Minibinder variants against a bacterial GNAT family acetyltransferase

The starting design is a 92-residue minibinder that sets a loop and the following helix against a bacterial GNAT family acetyltransferase. Nothing here is measured: all structures and binding outcomes are computed predictions.

Target sequence: MIDKDKFHMFNYIKKEEYTGSMEGMRYMLRKKEGEEVRLEAVIWPEPYGYGATPEQKKQRMEFDFSARGLEEAVDWMNEQYVEQRDLWGVIK

Starting binder: SYEEIVKKNKGKNWSMREILEQLEKNYSSLSKPEKELFEFMKELKKELLKEGYIDSPDELFDASLIIRFIKAAAGGKFSDKLIERFFEIISQ

Binder Gly52, Tyr53 and Asp55 meet target Pro47 to Gly51, where a loop enters a helix. Binder Glu59, Leu60 and Asp62 follow the target strand from Tyr18 to Met22, which binder Asn13 also reaches. From the binder's fourth helix, Leu65 rests against target Arg26 and Glu46, and Arg68 forms a salt bridge with Glu46. This is the first working design; mutations carry forward only when they improve the prediction.

1. Once L60P and L65Q are made, the binder is predicted to grip more loosely than the starting design. No reliable pose emerges. Proline may disturb the backbone hydrogen bond from binder Leu60 to target Thr19, and glutamine may pack less well than Leu65.

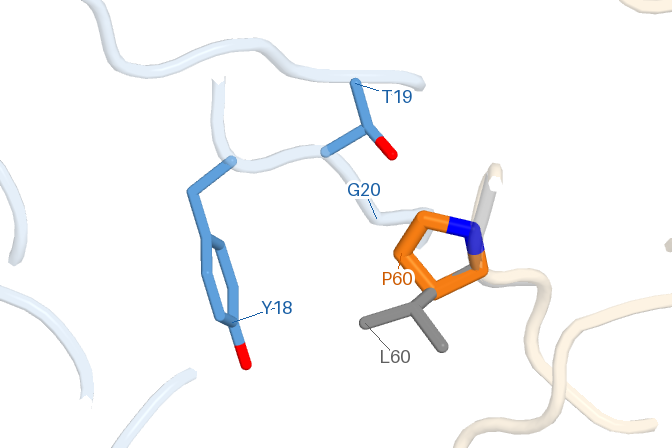
L60P, laid onto the earlier design's pose near target Tyr18, Thr19 and Gly20, with the old side chain gray, the new one orange and target residues blue. Dashes in these pictures mark polar contacts in a single prediction; the description keeps to bonds found in a majority of the models.

2. Mutation D55K sends predicted affinity sharply down, leaving the binder's placement uncertain. Binder Asp55 hydrogen-bonds to the backbone of target Tyr50 and Gly51. A carboxylate suits the exposed amides at the start of a helix, and lysine probably cannot provide that cap.

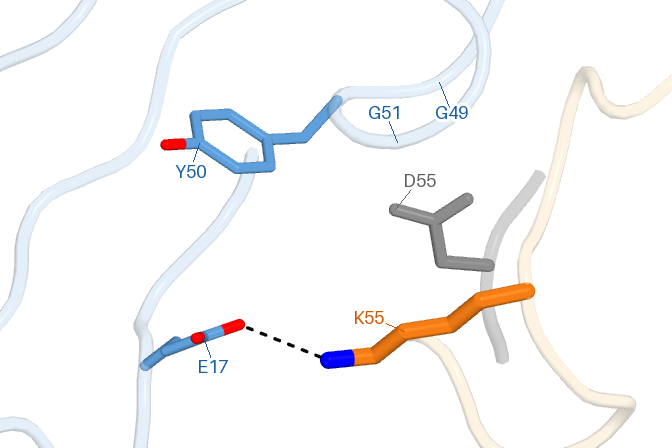
D55K beside target Gly49, Tyr50 and Gly51.

3. If you make D55L, predicted binding falls steeply. There is no dependable pose, but leucine is uncharged, which suggests that losing the binder's hydrogen bonds to the target helix is costly even without a charge reversal.

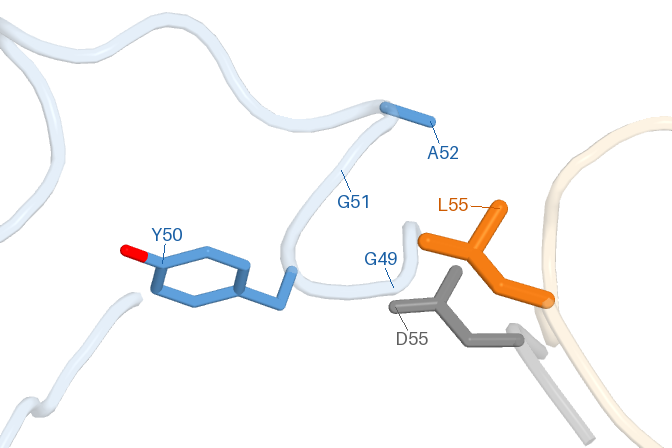
D55L beside target Gly49 through Ala52.

4. With Y53L, the binder is expected to hold about as tightly as the working design. Leucine keeps this loop position's packing against target Pro47 and Tyr48 and its backbone bond to Arg26, losing the one to Gly49. The ring seems dispensable, but without a gain Tyr53 stays.

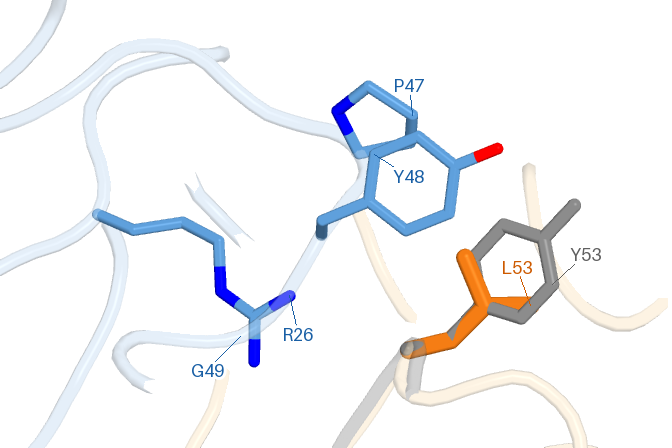
Y53L with target Arg26, Pro47, Tyr48 and Gly49.

5. Mutation D62G moves predicted affinity up. Glycine keeps the loop's backbone bond to target Ser21 but gives up aspartate's other contacts with Ser21, Met22 and Glu23. Binder Asn13 gains a hydrogen bond to target Tyr18, so a more flexible loop may let the binder settle differently. D62G enters the working design.

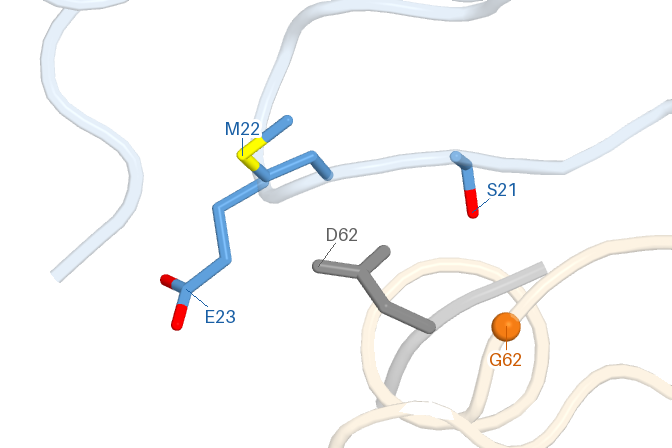
D62G with target Ser21, Met22 and Glu23.

6. If you combine E59G, L60N and L65M, predicted binding drops a long way. Binder Gly59 loses the salt bridge to target Arg26, Asn60 contacts target Tyr18 but not Tyr12, and Met65 only grazes the surface Leu65 covers. Binder Gly62 also loses its bond to target Ser21. Any of these losses could contribute.

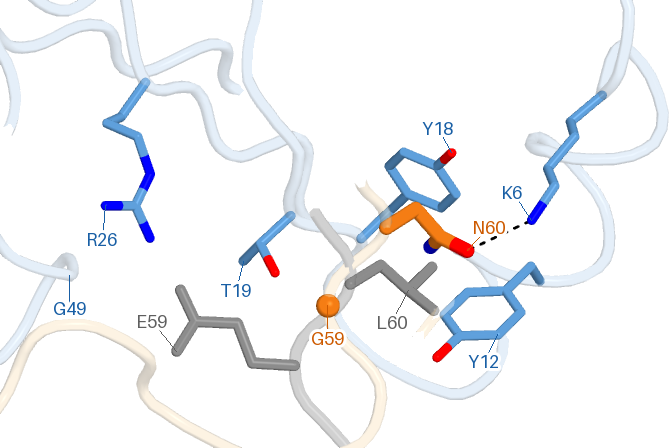
L60N and E59G near target Tyr12, Tyr18, Thr19 and Arg26.

7. Once L60N is made alone, the modelled grip loosens. The binder keeps its backbone bonds to target Thr19 and Gly20 but loses leucine's packing against Tyr12 and Tyr18. That nonpolar contact appears useful in this version of the loop.

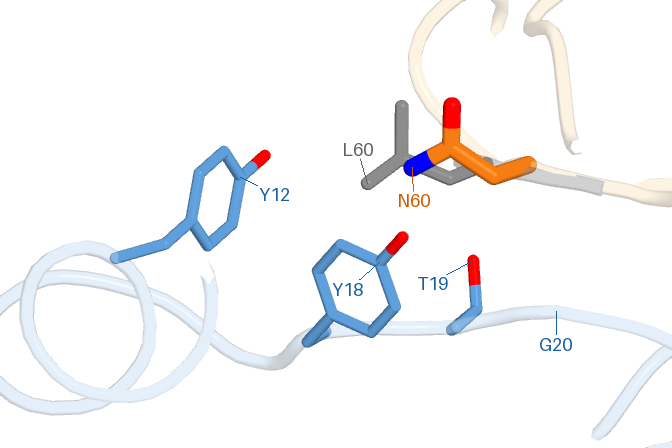
L60N near target Tyr12, Tyr18, Thr19 and Gly20.

8. For Y53F, S64E and R68L, predicted affinity is far lower, with no trustworthy pose. In the binder's fourth helix, Leu68 cannot form the salt bridge to target Glu46, and Glu64 may repel target Glu23. These seem likelier causes than losing the hydroxyl of binder Tyr53, since leucine is tolerated there.

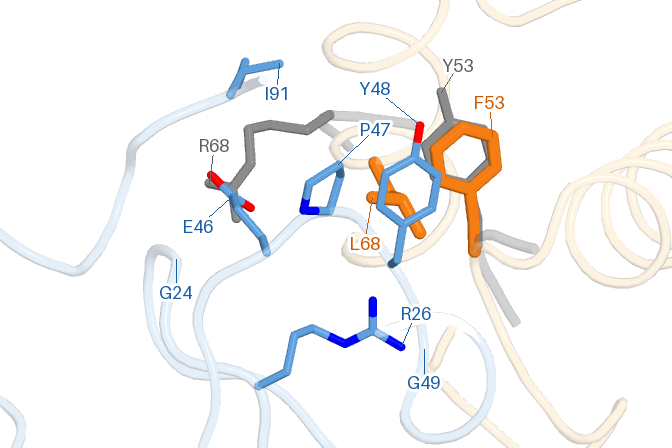
Y53F and R68L with target Arg26, Glu46, Pro47, Tyr48 and Ile91.

9. If you make Y53W, computed binding weakens greatly and the complex has no settled arrangement. Tyrosine and leucine both fit against target Pro47 and Tyr48, so tryptophan may simply be too bulky.

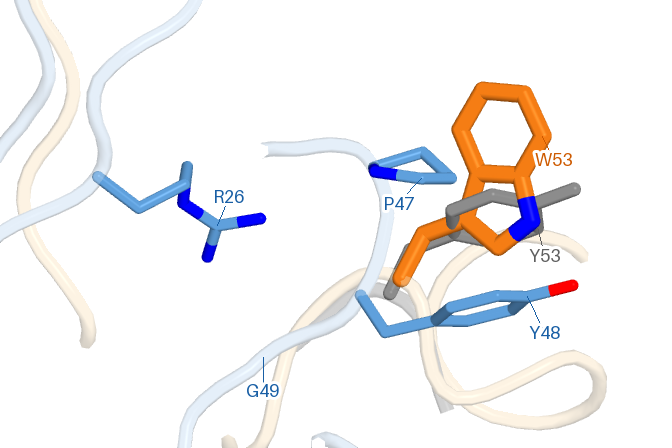
Y53W with target Arg26, Pro47, Tyr48 and Gly49.

10. Once G62T, L65E and R68L are made, a much looser hold is predicted. The binder cannot be placed reliably. Adding an acid near target Glu46 while removing its arginine partner is plausibly unfavorable, and branched threonine may also constrain the binder loop.

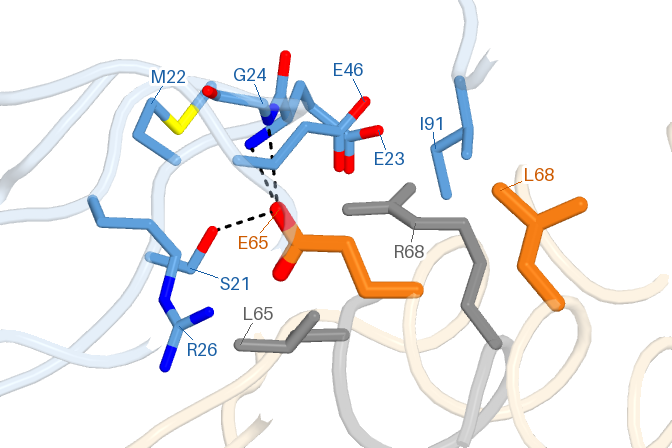
L65E and R68L near target Ser21, Arg26, Glu46 and Ile91.

11. Mutations E59A and F69M take predicted affinity far down, and the pose is unresolved. Alanine removes the binder's charge partner for target Arg26. Binder Phe69, in the fourth helix, only brushes target Arg26 and Pro47 but might support the fold. The two effects cannot be separated.

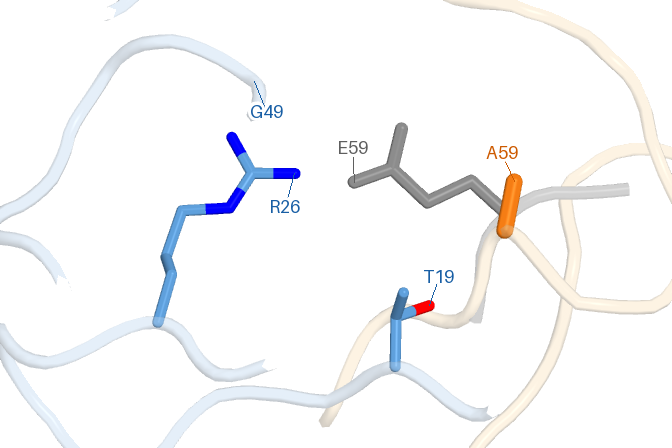
E59A, overlaid on the earlier design's pose, with target Thr19, Arg26 and Gly49.

12. If you make E59D, L60N and G62D together, predicted binding goes up. Binder Asp59 gives up the salt bridge to target Arg26, Asn60 makes backbone and side-chain hydrogen bonds with target Thr19, and Asp62 regains its contacts with target Ser21 through Glu23. Asn60 and Asp62 each compare poorly in single swaps, so the loop residues probably act together. All three carry forward.

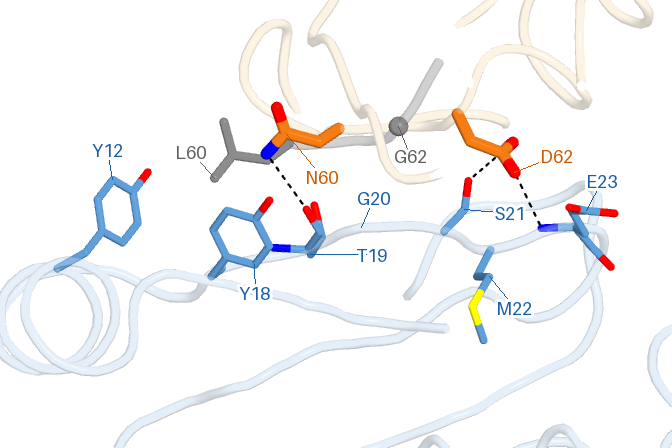
L60N and G62D along target Tyr18 through Glu23.

13. With F61L and R68K in place, the binder is expected to grip more tightly than the working design. Binder Leu61, like phenylalanine, only skims target Ser21 and Arg26 from the loop. Lys68 keeps the salt bridge to target Glu46 but sheds the packing against Val90 and Ile91. The contacts do not explain the gain. Both mutations are kept.

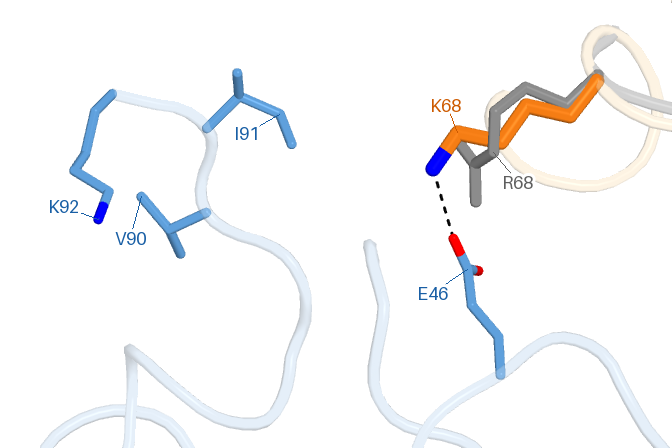
R68K with target Glu46, Val90, Ile91 and Lys92.

14. For D55E, D62T and K68E, predicted affinity is sharply down, and no clear docking emerges. Binder Glu68 would face target Glu46 with like charge, Glu55 may be too long to cap the target helix, and Thr62 may miss aspartate's hydrogen bonds.

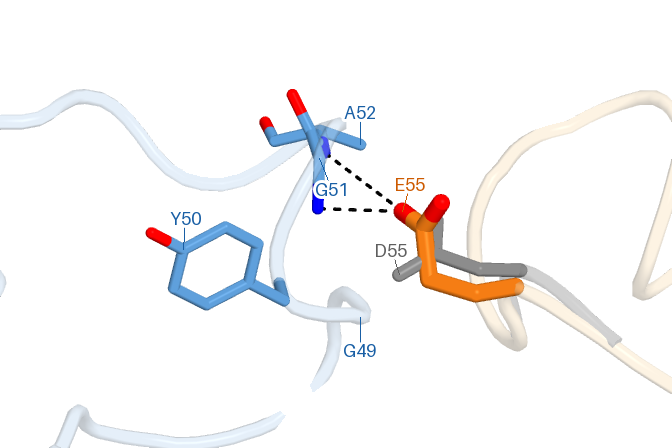
D55E beside target Gly49 through Ala52.

15. If you make E51L, predicted binding stays about level. Either side chain, on the binder's third helix, makes only glancing contact with target Tyr48, suggesting a peripheral position. Glu51 remains.

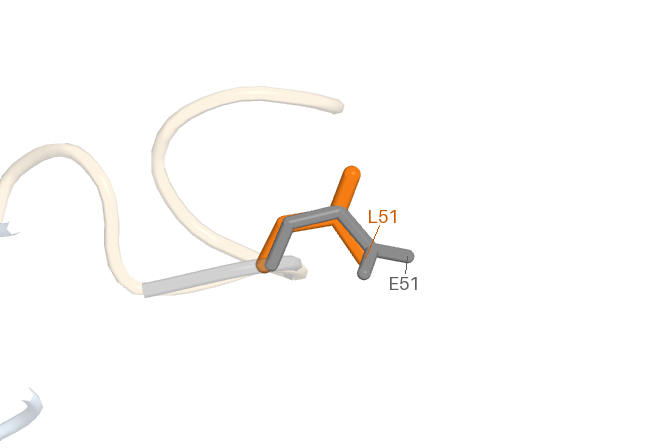
E51L, with no target residue near enough to draw.

16. Once D55I and N60M are made, the predicted hold is much weaker and the pose is uncertain. Both replace a polar binder side chain with a nonpolar one, presumably forfeiting hydrogen bonds to the target backbone at Tyr50, Gly51 and Thr19.

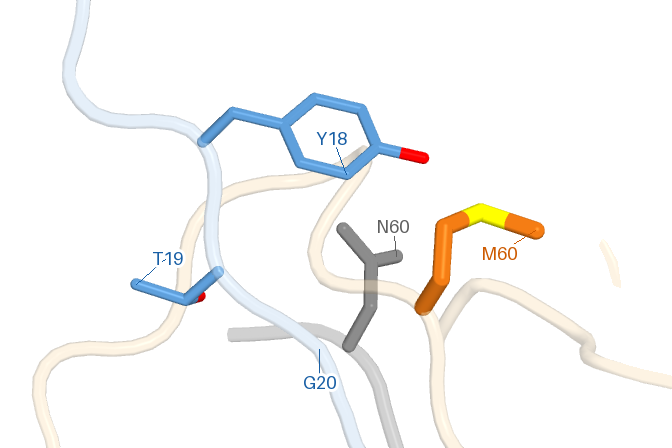
N60M beside target Tyr18, Thr19 and Gly20.

17. Mutations D62E and K68N lower predicted affinity greatly. Binder Glu62 keeps its bonds to target Ser21 and Glu23 and reaches Gly24, but brings negative charge close to Glu46, just as binder Asn68 loses the salt bridge there. This likely outweighs a new bridge from binder Lys10 to target Glu23.

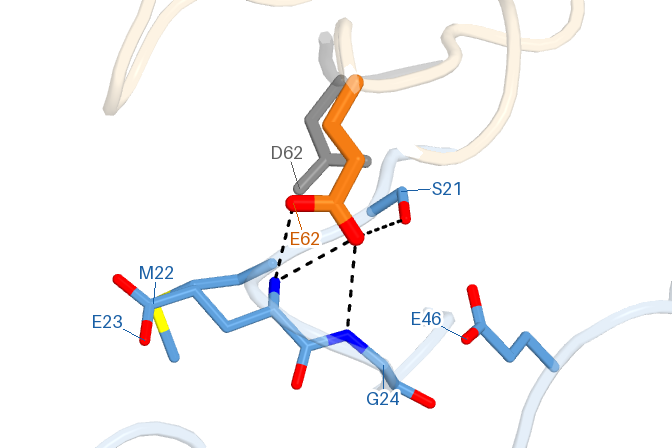
D62E with target Ser21 through Gly24 and Glu46.

18. If you make L61M, D62N and F69Y, predicted binding goes down. Binder Met61 remains a marginal contact, Asn62 loses the hydrogen bond to the backbone of target Glu23, and Tyr69 adds bonds to target Arg26 and Pro47. The lost bond or the cost of burying a hydroxyl may offset those additions.

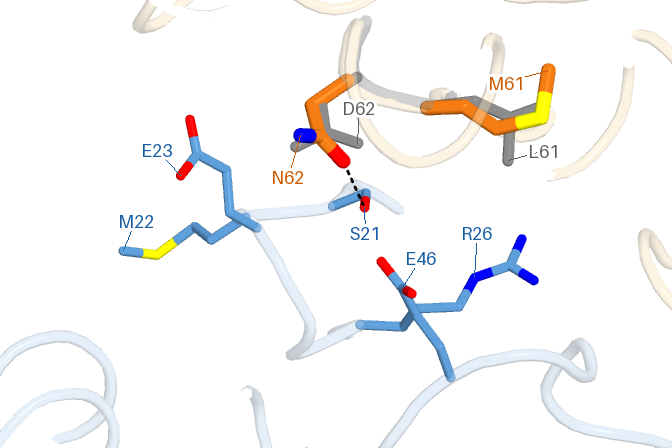
D62N and L61M near target Ser21, Met22, Glu23 and Arg26.

19. Once L61V is made, the modelled grip about matches the working design's. Valine, like leucine, hardly reaches target Ser21 and Arg26. Binder Asp62 and Lys68 pick up contacts with target Ser21 and Glu46, respectively, without evident benefit, and Leu61 stays.

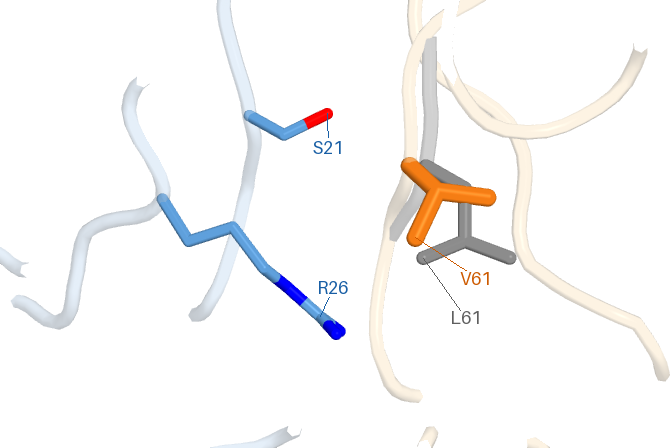
L61V with target Ser21 and Arg26.

The best overall is design 13, predicted to bind far better than the start. It carries E59D, L60N, F61L and R68K, with position 62 back at aspartate.

Final binder: SYEEIVKKNKGKNWSMREILEQLEKNYSSLSKPEKELFEFMKELKKELLKEGYIDSPDDNLDASLIIKFIKAAAGGKFSDKLIERFFEIISQ

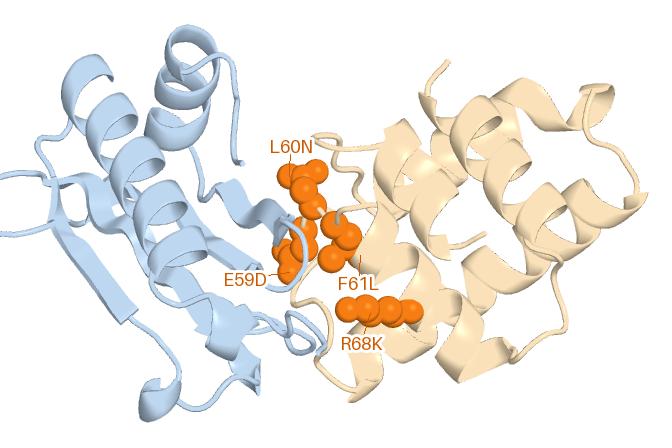
The final complex, with the target pale blue, the binder pale orange and side chains that differ from the start as orange spheres.

The predictions favor a binder loop that hydrogen-bonds to exposed target backbone. The clearest preference is for binder Asp55 at the helix beginning with target Tyr50 and Gly51. Binder position 53 takes tyrosine or leucine against target Pro47 and Tyr48. Along target Thr19 to Glu23, the short polar set of binder Asp59, Asn60 and Asp62 does best, although leucine is preferred at 60 when Glu59 and Gly62 accompany it.

In the binder's fourth helix, the favored designs keep nonpolar Leu65 and a positive residue at 68 facing target Glu46, though both positions are changed only alongside others. Binder positions 51 and 61 make little contact and tolerate the single swaps tried. The predictions argue against lysine or nonpolar residues at 55 and tryptophan at 53, and more tentatively against proline at 60 and added negative charge near target Glu23 or Glu46.